The target was NrdH-redoxin from Rheinheimera: MSATPLVLYSTWGCHLCEEAQSLLTQQQLSFTVLDIVDDPVAFAKFRTSIPVLGAGFQYLYWPFDQESLRDFINEHSLQGK

The starting antibody Fv, with heavy (H:) and light (L:) chains each numbered sequentially, was: VH: EVQLVESGGGLVQPGGSLRLSCAASGFTDSSFRIHWVRQAPGKGLEWVASIAADRSKTSYADSVKGRFTISADTSKNTAYLQMNSLRAEDTAVYYCARRERTDDPEALFTFHYWGQGTLVTVSS VL: DIQMTQSPSSLSASVGDRVTITCRASQSDDAFFAWYQQKPGKAPKLLIYSASKLQSGVPSRFSGSRSGTDFTLTISSLQPEDFATYYCQQSYGRIITFGQGTKVEIK

Predicted complex (target, then binder):
């Protein structure tokens, strides 16, 4: 099963982004953190909705928890085939 | 009690150099993005530079690119602005500023904390 | 190129007056806007963020609004401590721009 690259859209100082990162780490997911101030396209798209978890062109918007995160990951693992 | 304190301002001749410090205290985290904002006498505010919390990314206003370098020492909770090749138009009060950590993502792009400022005068 | 045009540059008003300050952005769809108050010899103080949201501890006589690329700061009933210079700010990613300021003076 191929893994879709995960990107956490965030910025520093964001408490909710820190909570989202903790959820990802607890599920032992591999991901990169993107600071939206450094990416004009991400900034325009997500500036009012961070944290956002991206998997290709699919997005999981906050709020999410362990269950909804797990469901999102499972859905995209199936689609990544 | 949270504070930002600038230091290192003074009188310098054109072409000279000066290093400003922004010491942060009372914050509970060691990760922060610091901005420098300046204000020429009788003029408005001008953003100058910023550095990301992990020091990996810096940004500069066009007016200072190539002459100013922002850096940080997270072990001292201090940011620095190295100013080289100073010009008369760099004369200003220099503030450091940062955001508050917050649950409101719409508040993340504004400056909640400011220092008192330090005056840089570039004059022959 | 993001530009901020703030008006008026100065105004004179009496205590109790309604005061309106406007900031126009050259483009605004994907940016954040804030308003700051600055008294002489002091650092700016945040009043309004995200165009219309009141910062904690700021009196409710301050309000902000947006219509397209026009952003407005309103003081509904001016108080003696409100005589100051006011700045708008736009933030778009790494790009941060301030208006030139509006000085509010006692009439």
């Amino acid at each position: 099963m191929s893994a879709t690259p995960l990107v956490l859209y965030s910025t520093w100082g964001c408490h909710l982004c820190e909570e989202a990162q903790s959820l990802l780490t607890q599920q032992q997911l591999s991901f990169t953190v993107l600071d939206i101030v450094d990416d004009p396209v991400a900034f325009a798209k997500f500036r009012t909705s961070i944290p956002v978890l991206g998997a290709g062109f699919q997005y999981l918007y906050w709020p999410f928890d362990q269950e909804s995160l797990r469901d999102f990951i499972n859905e995209h693992s199936l689609q990544g085939k | 009690e949270v504070q930002l304190v600038e230091s290192g301002g003074g009188l310098v001749q054109p072409g000279g150099s000066l290093r400003l410090s922004c010491a942060a205290s009372g914050f509970t985290d060691s990760s922060f993005r610091i901005h420098w904002v300046r204000q020429a006498p009788g003029k408005g505010l001008e953003w100058v530079a910023s550095i990301a919390a992990d020091r990996s990314k810096t940004s500069y206003a066009d007016s200072v690119k190539g002459r100013f370098t922002i850096s940080a020492d997270t072990s001292k909770n201090t940011a620095y602005l190295q100013m080289n090749s100073l010009r008369a138009e760099d004369t200003a009060v220099y503030y450091c500023a940062r955001r508050e950590r917050t649950d409101d993502p719409e508040a993340l792009f504004t400056f909640h904390y400011w220092g008192q400022g330090t005056l840089v005068t570039v004059s022959s | 190129d993001i530009q901020m045009t703030q008006s008026p540059s100065s105004l004179s008003a009496s205590v109790g007056d309604r005061v309106t300050i406007t900031c126009r952005a050259s483009q605004s769809d994907d940016a954040f806007f804030a308003w700051y108050q600055q008294k002489p010899g002091k650092a700016p103080k945040l009043l309004i963020y995200s165009a219309s949201k009141l910062q904690s501890g700021v009196p409710s006589r301050f309000s902000g609004s947006r219509s397209g690329t026009d952003f407005t700061l309103t003081i509904s009933s001016l108080q003696p401590e409100d005589f100051a210079t006011y700045y708008c700010q736009q933030s778009y990613g790494r790009i941060i721009t301030f208006g030139q300021g509006t000085k509010v003076e006692i009439k």

All structures and outcomes here were model predictions, and none was tested by experiment.

Following the first round's mutations, H:Arg33His, H:Phe109Trp and L:Gly93Val, the complex was predicted to be about equally stable. H:Arg33, in CDR-H1, gave up salt bridges to the target's Asp35 and Asp38, and the histidine lay against Trp12 (residues without a prefix are the target's). H:Trp109, in CDR-H3, covered the same patch as the phenylalanine, while L:Val93, in CDR-L3, filled space beside Val37, Pro40 and Phe43. Gains and losses may have cancelled, and the starting design stayed.

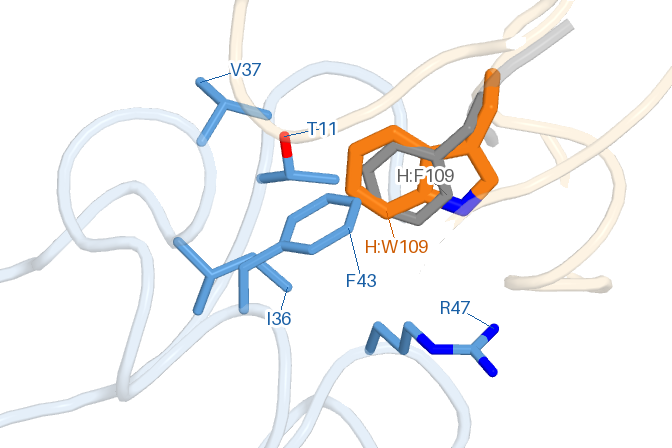
H:Phe109Trp beside Thr11, Ile36, Val37, Phe43 and Arg47, with the old side chain gray, the new one orange and the target's residues blue. In every panel, a dashed line is a polar contact in that particular model; the text goes by what most predictions agree on, which may be fewer bonds.

Against the starting design, H:Phe32Pro with L:Phe32Glu likely won on binding by a wide margin. In CDR-H1, the proline settled against Trp12, which the phenylalanine had only grazed. In CDR-L1, a ring resting on Phe43, Arg47 and Thr48 gave way to a carboxylate that formed a salt bridge with Arg47. Proline stacks well on aromatic rings and glutamate complements arginine, so either could have helped. Both were carried forward.

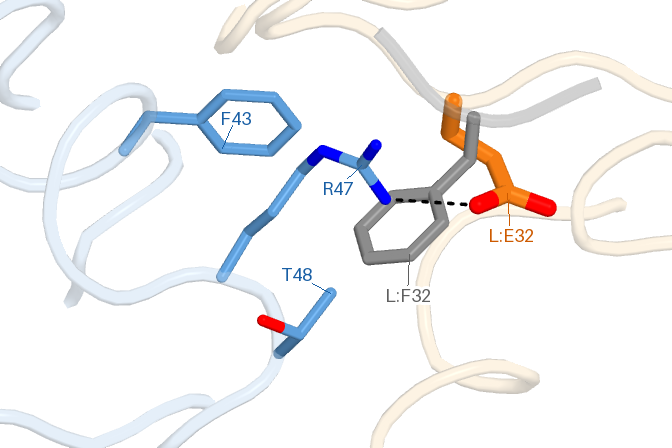
L:Phe32Glu with Phe43, Arg47 and Thr48.

Next came H:Ser30Ile, H:Pro32Glu and H:Arg98Val, and predicted binding worsened. H:Glu32 still touched Trp12, but the other new side chains lost their predecessors' faint contact with it, and H:Asp29 let go too. A looser hold on that tryptophan was a plausible cause, so the best design so far stood.

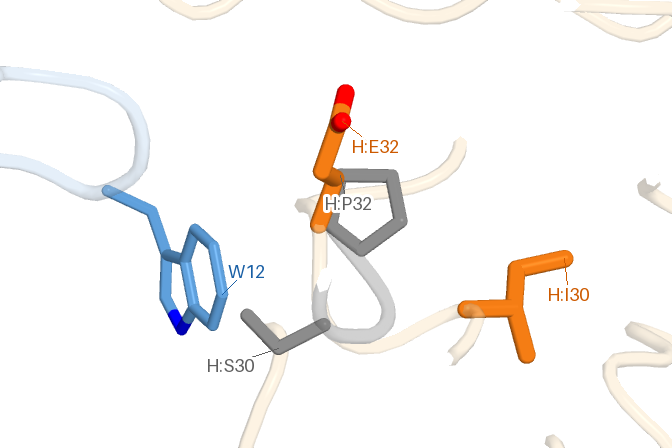
H:Pro32Glu and H:Ser30Ile with Trp12.

H:Arg101Tyr with L:Ala31Gln seemed to diminish modelled affinity, and neither was kept. In CDR-H3, the tyrosine stayed against Gly13 and His15 but replaced a salt bridge to Glu18 with a hydrogen bond, perhaps a poorer match for an acid. L:Gln31 retained the backbone hydrogen bond to Arg47, while L:Tyr92 lost its hold on Phe43 and the Pro40 backbone.

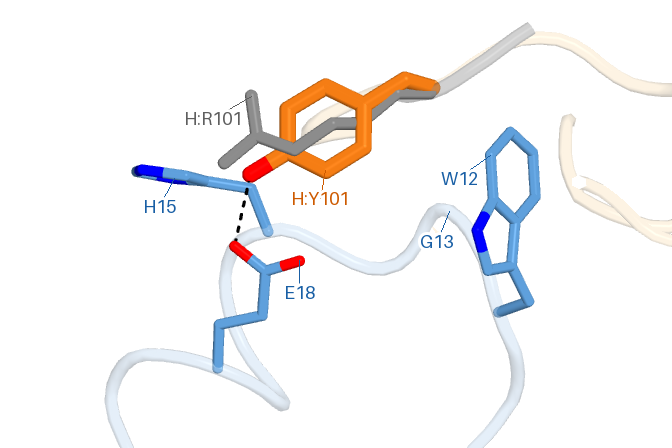
H:Arg101Tyr with Trp12, Gly13, His15 and Glu18.

The fifth round tried L:Glu32Gly alone, and binding dropped, per the model. The salt bridge to Arg47 vanished with the side chain, and H:Phe109 and H:Leu108 lost some packing as well. This suggested that the glutamate contributed in its own right, and it stayed.

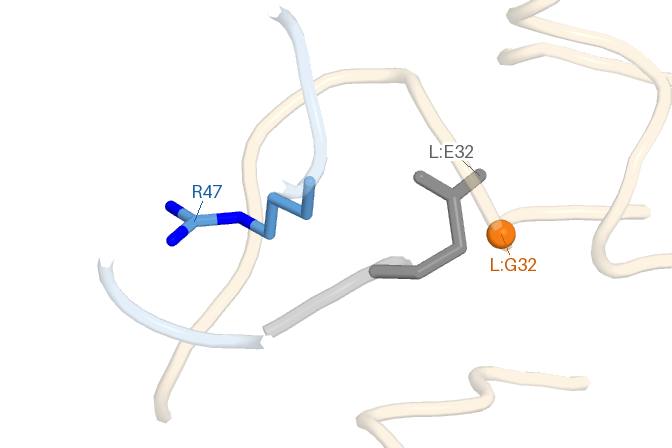
L:Glu32Gly with Arg47.

Assessed together, H:Pro32Thr, H:Leu108Phe and L:Tyr92Phe were predicted to underperform the best design so far. The threonine still met Trp12. H:Phe108 kept the leucine's contacts with Thr11, Cys14 and Ile50 but missed Gly13, and L:Phe92, lacking a hydroxyl, lost the hydrogen bond to the Pro40 backbone. The cost could not be assigned to any one mutation, and all were dropped.

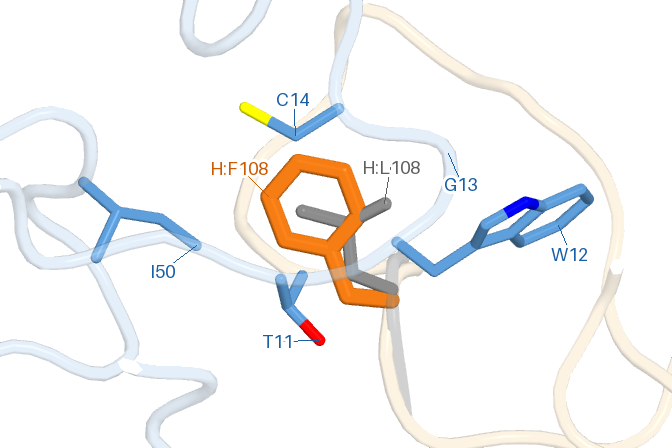
H:Leu108Phe with Thr11, Trp12, Gly13, Cys14 and Ile50.

Following H:Ala53Phe, H:Asp103Leu and L:Ala31Gln, the modelled complex was far less stable. The small alanine in CDR-H2 had fitted against Trp12, whereas the phenylalanine found no lasting contact, possibly for lack of room. H:Leu103 still touched His15 and L:Gln31 still bonded to Arg47, though packing against Ile50 and Phe43 slipped elsewhere. The set was discarded.

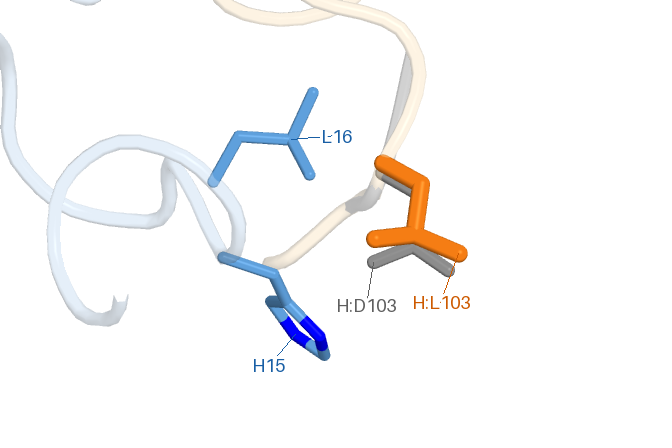
H:Asp103Leu with His15 and Leu16.

Against the best design so far, H:Pro32Leu with H:Arg98Tyr likely lost on binding. Neither new side chain held on to the target. Trp12 met H:Arg33, H:Ser50 and H:Ala52 instead, and H:Arg33 left Asp35 and Val37. The rearranged site apparently did not make up for the proline's contact, and the pair was set aside.

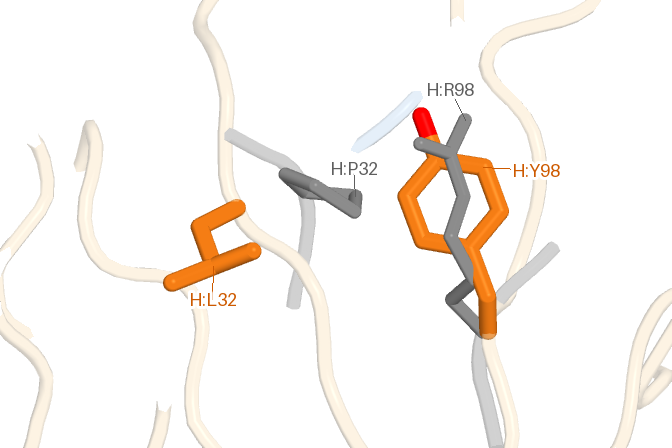
H:Pro32Leu and H:Arg98Tyr, with the old binder laid onto the new pose and no target residue near enough to draw.

Then it was H:Arg33His on its own, and predicted binding held, leaving the arginine in place. As in the first round, salt bridges to Asp35 and Asp38 were exchanged for contact with Trp12. Either those charge pairs were worth little, as is common near solvent, or the ring contact compensated for them.

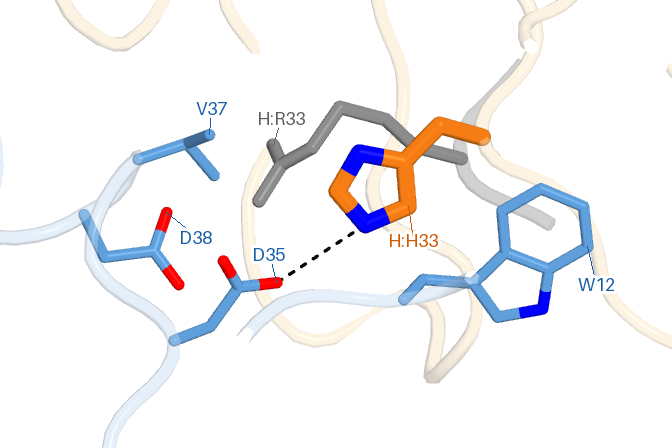
H:Arg33His with Trp12, Asp35, Val37 and Asp38.

H:Thr102Gly seemed to enhance modelled affinity, and this became the best design so far. Both residues hydrogen-bonded to Gly13 and His15 backbone to backbone, which needs no side chain. Glycine may have let CDR-H3 make those bonds with less strain. The contacts themselves did not explain the gain, since some packing against Ile50 and Phe43 was actually lost.

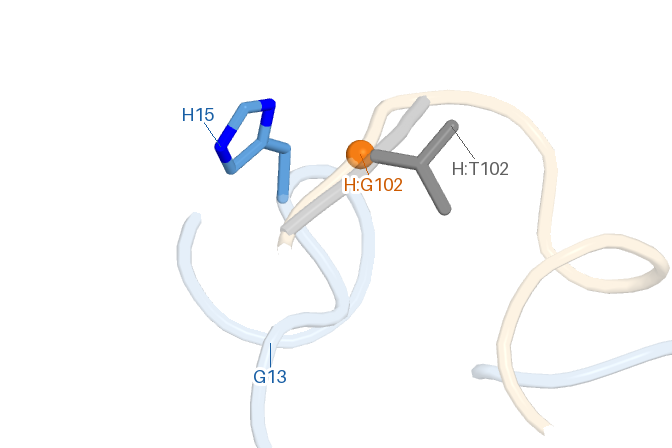
H:Thr102Gly with Gly13 and His15.

The next round tried H:Glu106Tyr, and binding dropped steeply, per the model. Both side chains lay against Thr48 from CDR-H3, and contacts were even gained elsewhere, so the contacts left the drop unexplained. Removing a negative charge close to Arg47 was one possible reason. The glutamate was retained.

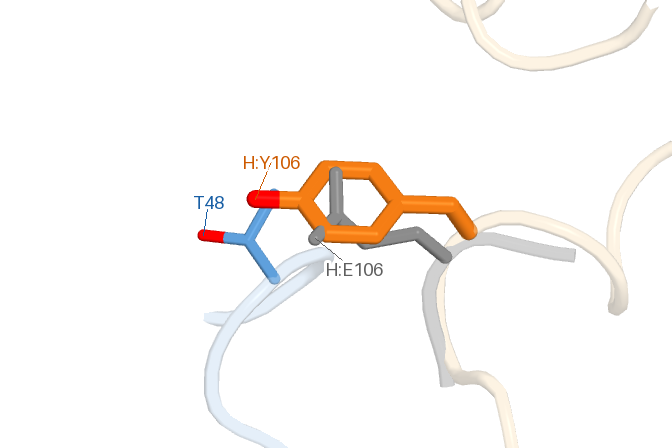
H:Glu106Tyr with Thr48.

Assessed as a set, H:Arg101Leu, H:Asp103His and L:Arg94Ile were expected to underperform the best design so far. The new side chains preserved the packing but shed polar interactions: H:Leu101 lost the salt bridge to Glu18, H:His103 the hydrogen bond to His15, and L:Ile94, in CDR-L3, the salt bridge to Asp38. Nothing comparable replaced them, which may explain the outcome, and none was kept.

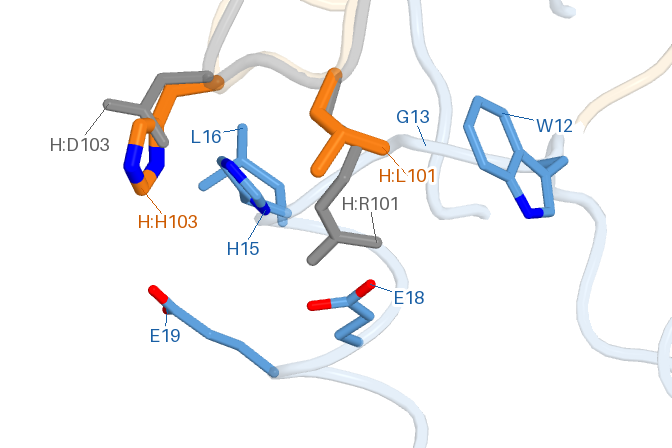
H:Arg101Leu and H:Asp103His with Trp12, Gly13, His15, Leu16, Glu18 and Glu19.

Following H:Pro32Trp and L:Asp30Trp, the complex was predicted to be less stable. H:Trp32 only brushed Trp12, where the compact proline had sat snugly, and L:Trp30, in CDR-L1, merely touched Ala44 as the aspartate had. The extra bulk apparently found little to bury, and both were left behind.

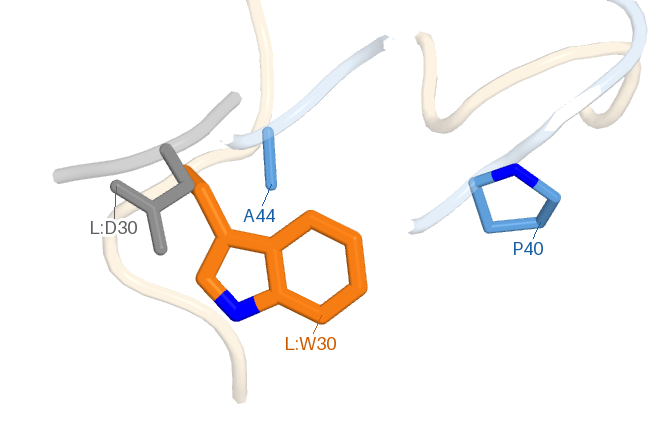
L:Asp30Trp with Pro40 and Ala44.

Against the best design so far, H:Arg101Lys with H:Asp103Ala likely lost on binding and was not adopted. The lysine reproduced the arginine's contacts, including the Glu18 salt bridge, but the alanine lost the hydrogen bond and most of its contact with His15. That hinted at position 103, although L:Arg66 also came close to the like-charged Arg47.

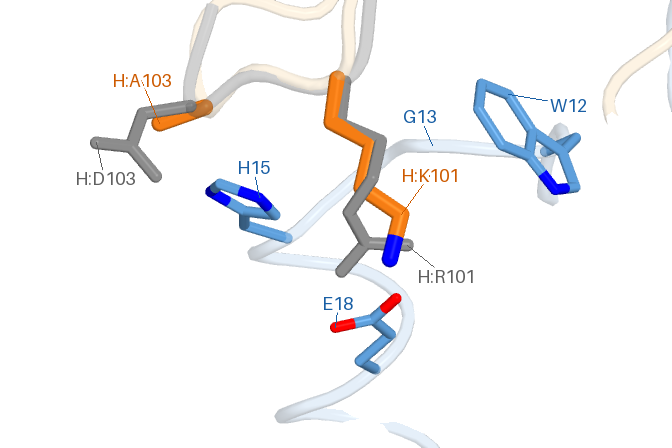
H:Arg101Lys and H:Asp103Ala with Trp12, Gly13, His15 and Glu18.

Then came H:Asp103Tyr, L:Ala31Gly and L:Arg94Val, and predicted binding improved. The binder shifted on the target. H:Tyr103 left His15 to nestle against Thr11, Cys14 and Ile50 and hydrogen-bond to the Arg47 backbone, a site suited to a ring with a polar tip. L:Gly31 and L:Val94 nearly disengaged, giving up a hydrogen bond to Arg47 and the links to Val37 and Asp38, respectively, while H:Pro105 picked up Arg47. The tyrosine's new seat may have outweighed those losses, but it was never tested alone. All three were carried forward.

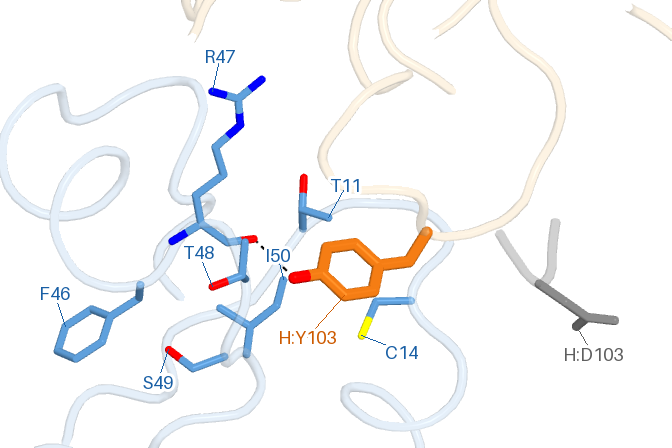
H:Asp103Tyr with Thr11, Cys14, Phe46, Arg47, Thr48, Ser49 and Ile50, the old binder laid onto the new pose.

H:Arg33Gly with H:Phe109Gly seemed to diminish modelled affinity greatly, and the pair was rejected. The arginine had formed a salt bridge with Asp38 and the phenylalanine had covered Val37. Without them, the binder could not be placed reliably, so no new contacts could be read. Histidine and tryptophan had been tolerated here earlier, suggesting that at least one position needed a substantial side chain, or that two glycines made the loops too mobile.

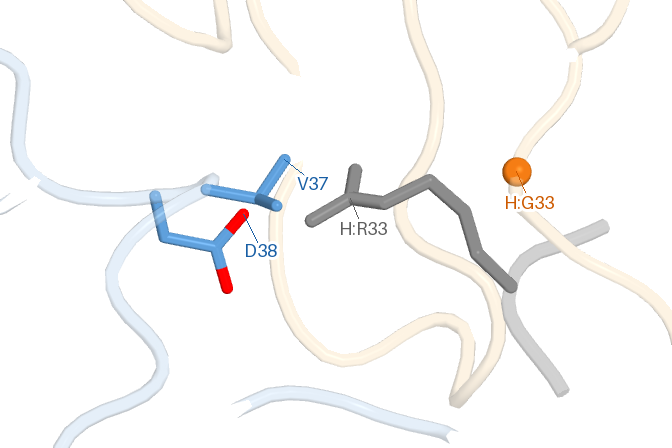
H:Arg33Gly with Val37 and Asp38.

The seventeenth round tried H:Leu108Ile, and binding dropped, per the model. The leucine had come to rest on Val37 and Phe43, whereas the isoleucine touched Thr11, and H:Tyr103 lost Thr11 and Cys14. Branching nearer the backbone may have unseated the tyrosine, so shape appeared to matter even between equally hydrophobic residues. The leucine stayed.

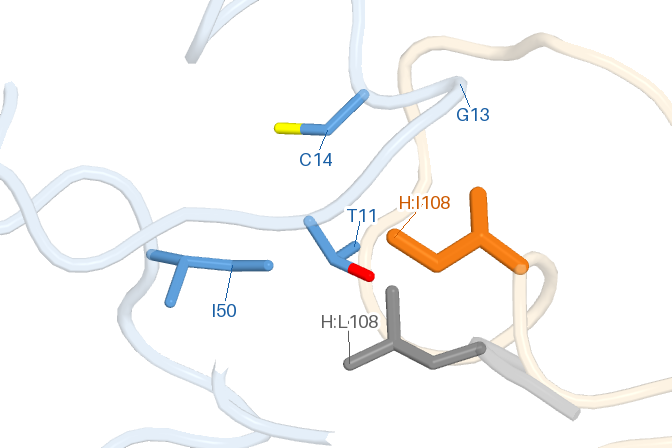
H:Leu108Ile with Thr11, Gly13, Cys14 and Ile50, the old binder laid onto the new pose.

The best design overall came from the fifteenth round and carried H:Phe32Pro, H:Thr102Gly, H:Asp103Tyr, L:Ala31Gly, L:Phe32Glu and L:Arg94Val. It was predicted to bind far better than the start, with moderate confidence in the interface.

Its sequence was: VH: EVQLVESGGGLVQPGGSLRLSCAASGFTDSSPRIHWVRQAPGKGLEWVASIAADRSKTSYADSVKGRFTISADTSKNTAYLQMNSLRAEDTAVYYCARRERGYDPEALFTFHYWGQGTLVTVSS VL: DIQMTQSPSSLSASVGDRVTITCRASQSDDGEFAWYQQKPGKAPKLLIYSASKLQSGVPSRFSGSRSGTDFTLTISSLQPEDFATYYCQQSYGVIITFGQGTKVEIK

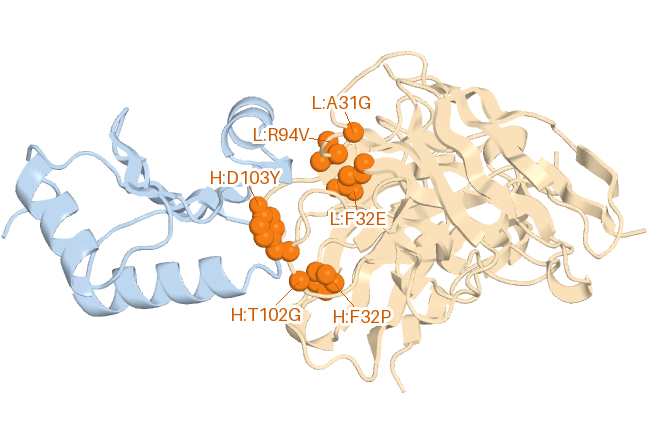
The whole final complex, with the target pale blue, the binder pale orange and side chains that differ from the start as orange spheres.

So what did this target want? The predictions favored enclosing Trp12 with compact residues, H:Pro32 and H:Ala53, backed by the rest of CDR-H1, H:Arg99 and H:Arg101. They favored glycine at H:102, bonding backbone to backbone with Gly13, and a design with tyrosine at H:103, reaching Thr11, Cys14 and Ile50. Hydrophobic H:Leu108, H:Phe109 and L:Tyr92 covered the Val37 and Phe43 patch.

Around Arg47, the predictions favored acids and backbone hydrogen bonds. L:Glu32 supplied the salt bridge earlier and H:Glu106 did so in the final pose, with H:Tyr103, H:Pro105 and L:Asp30 adding hydrogen bonds. Salt bridges to the target's acids looked more negotiable, since histidine could stand in for H:Arg33 and the final design did without the bridge to Glu18.

The predictions disfavored removing either glutamate, replacing H:Leu108 with isoleucine, and stripping both H:33 and H:109 to glycine. Bulky replacements beside Trp12 at H:32 and H:53 also looked best avoided, though these were only tried alongside other mutations.